# Nanobody substitutions against an HxlR family regulator

## The target surface

The nanobody covers a largely helical surface of a bacterial transcriptional regulator of the HxlR family. Hydrophobic side chains fill much of this patch, with an adjoining loop and charged residues around them.

Target sequence: MFDRNTGDPHAEPWRVPPHPCASWPDNGAGIRETLDRVGDKWSVLVIGILAAGPLRYGALRDQVPGISQRMLTLTLRHLERDGLLTRTVYPAVPPRVEYELTPLGEGLRETVYAFVQWATDHNDAIEEARRRYDAR

Starting nanobody: QVQLQESGGGLVQPGGSLRLSCAASGSVFKPLIMGWYRQVPGKERELVATILSDGDTNFADSARGRFTISRGNAKNTVYLQMNNLKPEDTAVYYCWSLILSGGFRSTWGQGTQVTVSS

Modelled complex:
């Protein structure tokens, strides 16, 4: 009987390198969820708009073209759950609710900015590459 | 430094039309969102319309169906076509943009007056 994990005489001498996320806790699932925020159009826009400071729900909805109320609510809940923004309720009639980036959210904002800037700066080249590919 | 410059405001009779233009000038202009807000003295500035770089739009209820928003060919200009104007549309209209300029930044124009009266 042989042991395939260590000292296994039948182990292949060449191993496929582990996936880049294989050494992370939970096989990268937590990192994938964070990547979902960076790749999410609505999260990107909300993070960018909140860079100027706290805003009420209505102001956020007004500044994000095309977003439904359901999608904005979901987006804000995801960002709050991830610790990227705080939701503060002030006493009033009706209650005044504001959203603000946390220090963690400010840090992610810088990463998001760099990605969006790269995408914007290279959009013409990417579109040209797409045209060449599609013309085949 | 990016500067937004509005034009096209003025005096118009009820039921009339105006077309507002907003052009960016200065250093590199990389807008994600462009739009129009308006302000009546003594009130908070309120949304009129916004447009995303991919063409998605949003309108205040008061503007929906009467106003349209579009971007110019060079993508450094936004237009607001205002039809069937009402006295309630009287306000200073501000161009606004969320831009990429050393970070995410909100920038505002100086405003252009729109007056709707008989």

All structures and binding outcomes here are computational predictions, and none comes from an experiment. Residues are numbered sequentially along each chain, not by an antibody scheme.

At the start, the binder's CDR3 lies against target Gly48, Ile49, Tyr113 and Val116, while CDR2 covers target Pro65 and pairs two aspartates with target Lys41. CDR1 and some framework residues complete the footprint. Every substitution is in the binder, and each candidate is compared with the parent sequence, the best design up to that point.

## Charged residues and their hydrophobic neighbors

Lys30Arg, in CDR1, is predicted to be harmful. The lysine forms a salt bridge with target Asp121, whereas the arginine candidate has no reliable modelled pose. Since the positive charge is preserved, the contacts offer no clear explanation. The parent sequence stays.

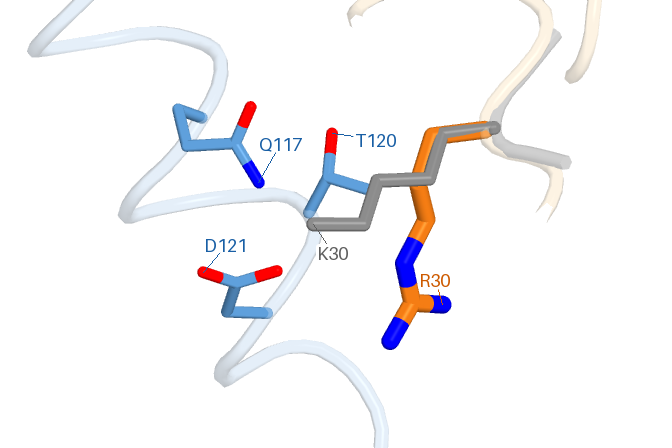
Lys30Arg near target Gln117, Thr120 and Asp121, with the old side chain gray, the new one orange and target residues blue. Only one of the repeated predictions is pictured each time, with dashes for its possible hydrogen bonds; the text counts only contacts that most of the models share.

Leu52Ile/Asp56Lys/Phe104Tyr is strongly disfavored by the calculation and is dropped. In the parent's CDR2, Leu52 rests on target Lys41, Leu45 and Pro65, and Asp56 pairs with that same lysine. In CDR3, Phe104 lies against target Gly48, Arg109, Val112 and Tyr113. The candidate cannot be placed with confidence. Reversing a charge beside Lys41 or adding a hydroxyl to the packed ring could be costly, but their effects cannot be separated.

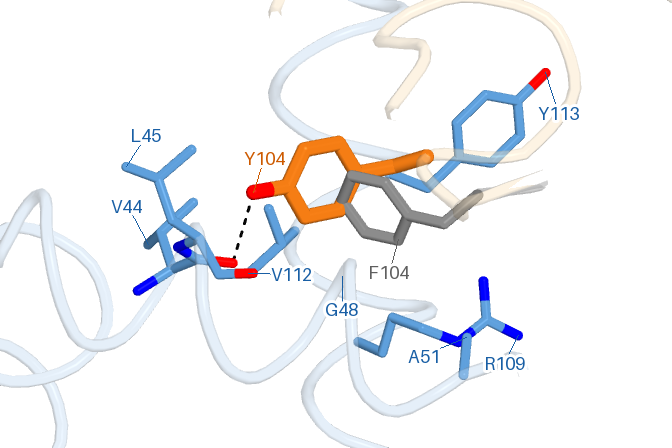
Phe104Tyr among target Val44, Leu45, Gly48, Ala51, Arg109, Val112 and Tyr113.

Lys30Arg/Leu52Met/Ser106Arg is expected to hurt badly and is also discarded. It repeats the CDR1 arginine, puts a more flexible side chain in place of Leu52, and adds a large cation in CDR3 where Ser106 only grazes target Ala52. No dependable pose emerges. Lys30Arg is unfavorable alone, so the other two may add to the loss, in unknown shares.

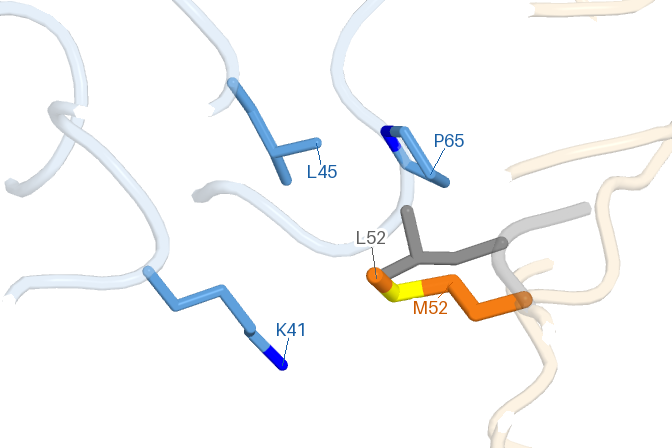
Leu52Met beside target Lys41, Leu45 and Pro65.

Leu52Ser/Leu100Met/Ser106Pro is predicted to stabilize the complex and becomes the parent sequence. Ser52 keeps target Pro65 but gives up Lys41 and Leu45. In CDR3, Met100 retains target Val116, leaving the Tyr113 and Thr120 contacts of the leucine. Pro106 sits against target Ile49 and Ala52, a fuller contact than serine makes.

Elsewhere, binder Phe29 gains target Val116 and Thr120, and binder Leu32 gains target Leu45. The salt bridges of binder Lys30 and Asp56 disappear, as does the contact of binder Ile33 with target Ile49. The new hydrophobic packing may outweigh these losses, although the credit belongs to the three substitutions together.

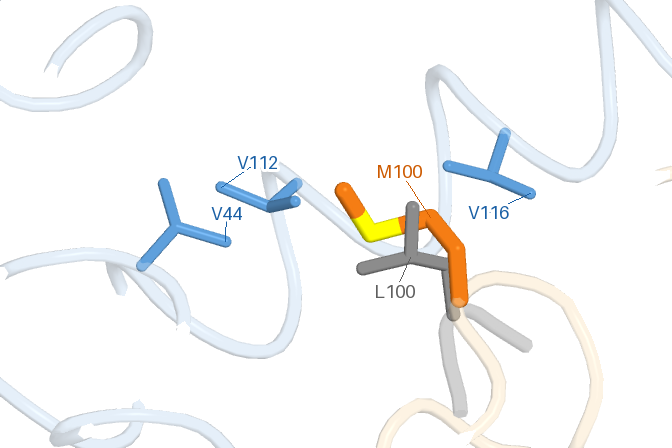
Leu100Met near target Val44, Val112 and Val116, with the old binder laid onto the new pose.

## CDR1 beside the helix and the loop

Val28Asn is predicted to be harmless but no improvement, so the parent stands. Both side chains only brush target Thr120, and binder Phe29 loses its contact with that threonine. Position 28 appears peripheral enough to accept a polar group.

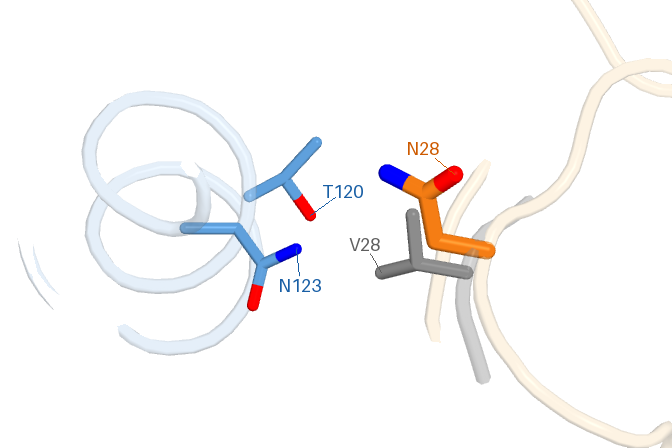
Val28Asn near target Thr120 and Asn123.

The calculation is similarly indifferent to Ile33Val, which is not adopted. Isoleucine lies on target Val64 and Pro65, while the shorter valine reaches only Pro65. A smaller branched hydrophobic residue seems sufficient here.

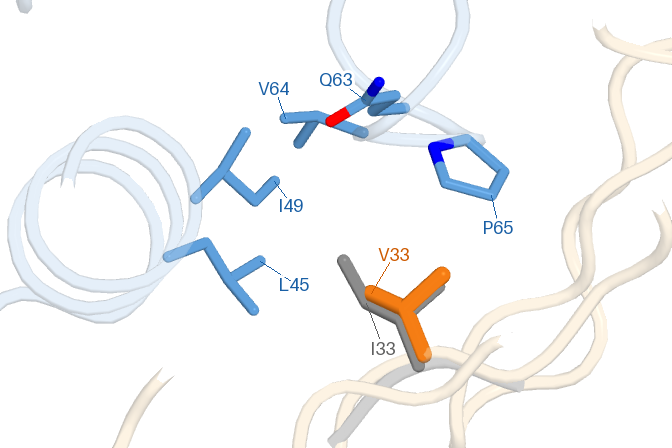
Ile33Val with target Leu45, Ile49, Gln63, Val64 and Pro65.

## CDR3 along the helices, and the end of CDR2

Asn58Ser/Phe104Asn/Pro106Ala is predicted to destabilize the complex severely, and the parent is retained. Asn58, in CDR2, hydrogen-bonds to the backbone of target Asp62 and touches Pro65. Phe104 now spans target Val44, Gly48, Arg109, Val112 and Tyr113, and Pro106 covers target Ile49 and Ala52. All three replacements are smaller, and the candidate has no trustworthy pose. Losing the aromatic ring is a plausible cause, but it is not tested alone.

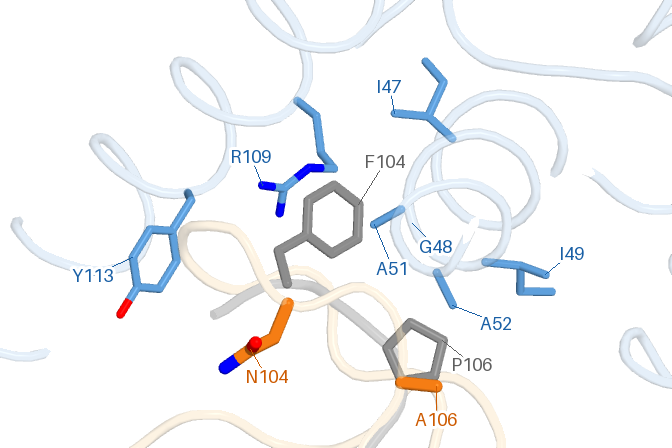
Phe104Asn and Pro106Ala laid onto the earlier design's pose, near target Ile47, Gly48, Ile49, Ala51, Ala52, Arg109 and Tyr113.

Pro106Thr by itself is expected to hurt greatly, so proline stays. Its packing against target Ile49 and Ala52 gives way to glancing contacts with those residues and Gly48. Binder Gly103 loses its backbone hydrogen bond to target Arg109, although binder Met100 gains target Tyr113. Proline probably supplies both a close nonpolar fit and a backbone restraint that positions the loop.

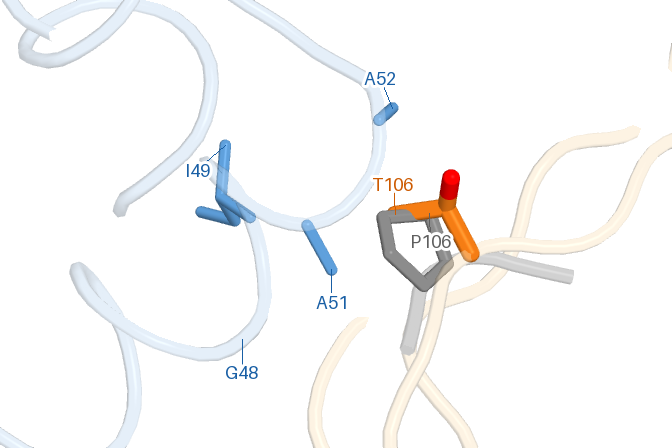
Pro106Thr beside target Gly48, Ile49, Ala51 and Ala52.

Asp54Glu/Ser101Leu/Gly102Phe is disfavored by the calculation and set aside. In CDR2, glutamate preserves the aspartate's salt bridge to target Lys41. At the CDR3 tip, Leu101 settles on target Thr120, which serine only skims, and Phe102 makes as little contact with target Tyr113 as glycine does. These contacts do not account for the decline, but they show that added packing need not improve a prediction.

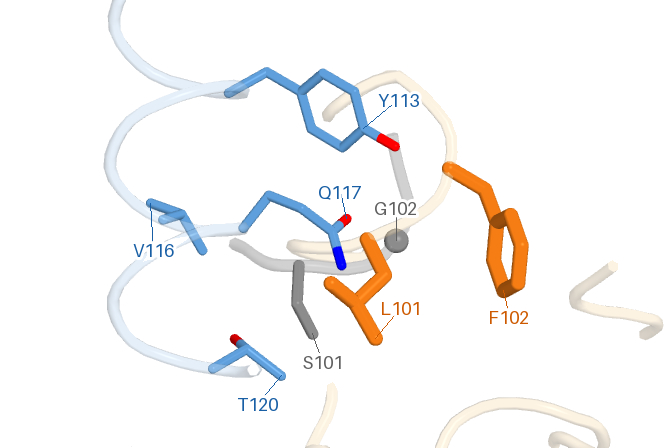
Ser101Leu and Gly102Phe near target Tyr113, Val116, Gln117 and Thr120.

Gly102Arg is expected neither to help nor to hurt, leaving the parent unchanged. Arginine lies against target Tyr113, which glycine hardly reaches, and binder Met100 also gains that ring. Meanwhile, binder Phe104 loses target Val112 and Tyr113. The gains and losses may simply cancel.

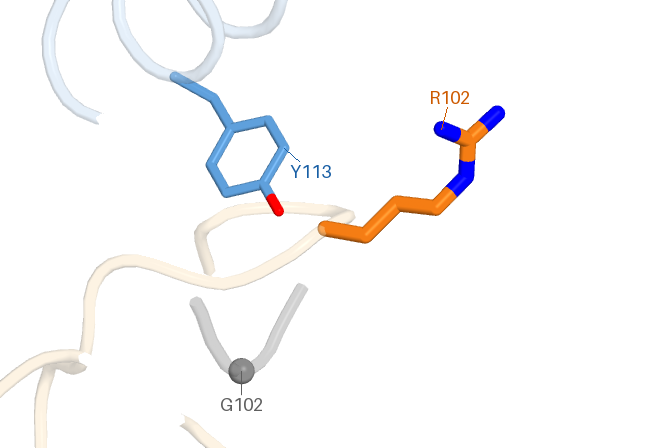
Gly102Arg beside target Tyr113, with the old binder laid onto the new pose.

## CDR1 and the flanks of CDR3

Val28Ser is predicted to make no real difference and is not carried forward. Serine, like valine, has only a faint contact with target Thr120. Together with the asparagine result, this suggests that the position needs no hydrophobic side chain.

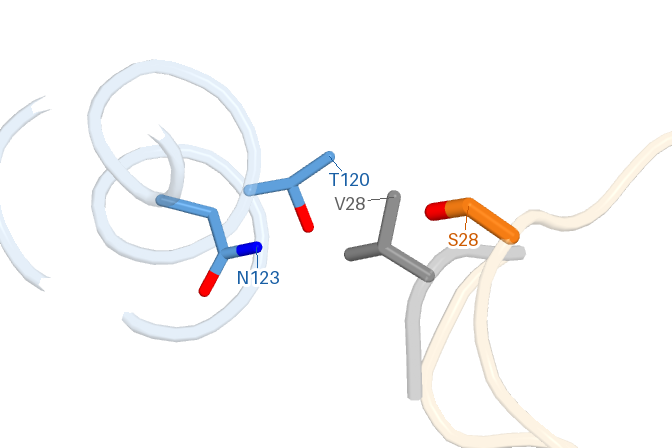
Val28Ser near target Thr120 and Asn123.

Leu98Asp, in CDR3, is predicted to be very harmful and is rejected. Leucine fits against target Leu45 and Gly48, where the lack of a glycine side chain leaves room on the helix. With aspartate, no convincing pose is found. A carboxylate would probably shed water here without gaining a charged partner.

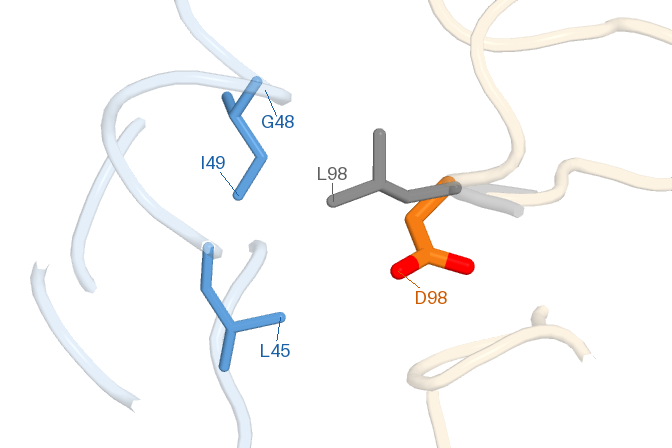
Leu98Asp laid onto the earlier design's pose, near target Leu45, Gly48 and Ile49.

The calculation heavily disfavors Ser52Thr/Met100Leu/Pro106His, so the parent remains. Thr52 keeps the serine's contact with target Pro65, and Leu100 adds target Tyr113 and Thr120 to Val116. His106 retains the proline's partners and hydrogen-bonds to the backbone of target Ile49.

The pose shifts, however. Binder Phe29 loses target Val116 and Thr120, and binder Leu32 moves from target Leu45 to Val116. Binder Ile33 regains target Ile49, and binder Asp56 recovers its salt bridge. This partly restores the starting arrangement. Removing proline may contribute, as Pro106Thr suggests, but three residues change at once.

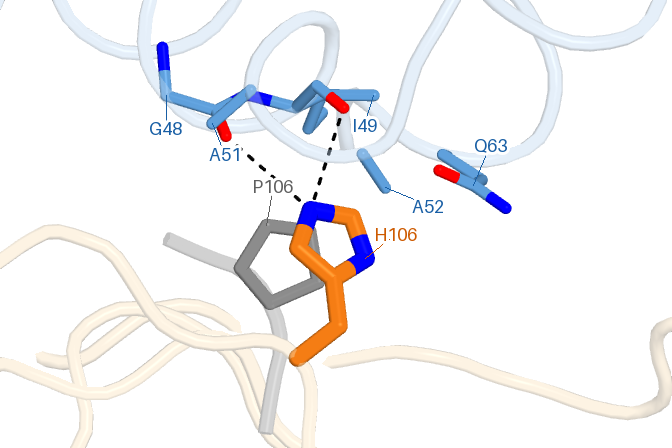
Pro106His with target Gly48, Ile49, Ala51, Ala52 and Gln63.

Leu98Phe is expected to hurt, though less than aspartate does, and leucine is kept. Phenylalanine contacts the same target residues, Leu45 and Gly48, so no lost partner explains the result. The site probably selects for size and shape as well as hydrophobicity.

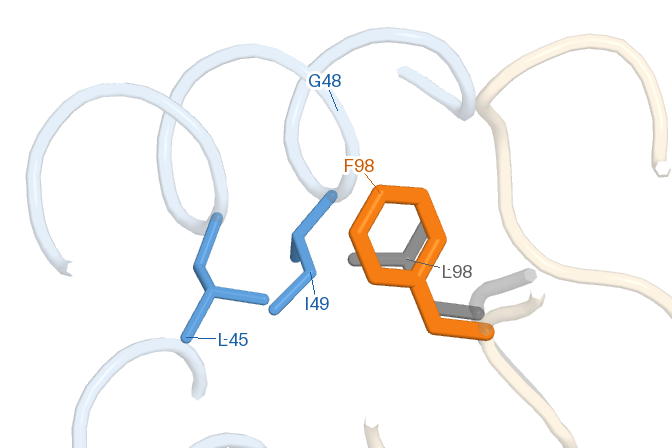
Leu98Phe against target Leu45, Gly48 and Ile49.

Pro31Val, in CDR1, is favored by the calculation and becomes the parent sequence. Neither residue has a persistent contact with the target, so direct packing does not explain the gain. Releasing proline's backbone restraint may help the loop present its neighbors, binder Phe29 and Leu32.

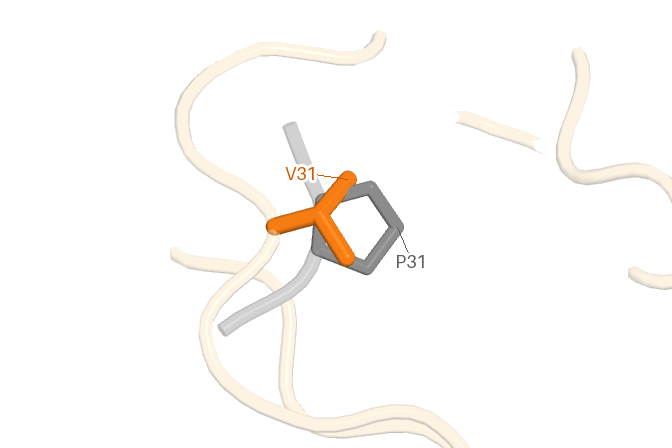
Pro31Val, with no target residue close enough to be drawn.

## The assembled interface

The best design overall carries Pro31Val/Leu52Ser/Leu100Met/Ser106Pro. The calculation strongly favors it over the starting nanobody and models its interface with confidence.

Final nanobody: QVQLQESGGGLVQPGGSLRLSCAASGSVFKVLIMGWYRQVPGKERELVATISSDGDTNFADSARGRFTISRGNAKNTVYLQMNNLKPEDTAVYYCWSLIMSGGFRPTWGQGTQVTVSS

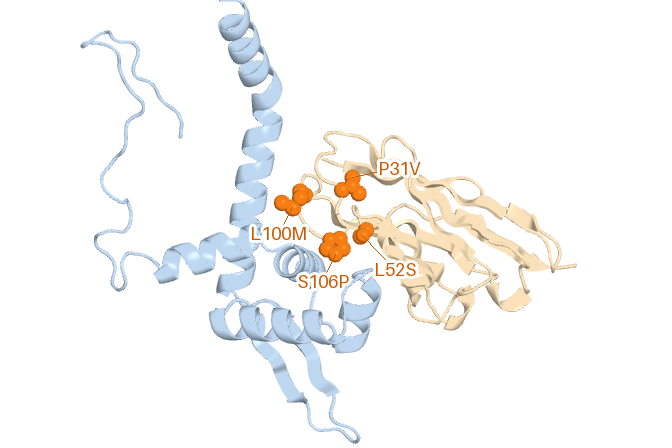
The whole final complex, with the target pale blue, the binder pale orange and the side chains that differ from the start as orange spheres.

## What this target wants from a binder

The predictions favor compact nonpolar packing by CDR3 on the helix bearing target Leu45, Gly48, Ile49 and Ala52. The clearest preferences are leucine at binder position 98 and proline at 106. Binder Phe104 bridges this helix and the one bearing target Arg109 and Tyr113, suggesting a need for an aromatic ring, although it is never changed alone. Backbone hydrogen bonds from binder Gly103 and Phe104 to target Arg109 accompany this packing.

Around that center, the favored model places hydrophobic binder residues Phe29 and Met100 on target Val116, and Leu32 and Ile33 on target Leu45. Target Pro65 is covered by binder Ile33 and CDR2, including a small serine at 52. Polar support comes from binder Asp54 with target Lys41, binder Asn58 with the backbone of target Asp62, and framework Tyr37 with target Gln63.

The predictions favor valine over proline at binder position 31, and tolerate small polar residues at 28, valine at 33 and arginine at 102. They argue against aspartate or phenylalanine at 98, against giving up Pro106 and, in the starting background, against arginine at 30. An extra salt bridge or packing contact is not enough to make a candidate favorable, so each should be weighed against what the neighboring loops lose.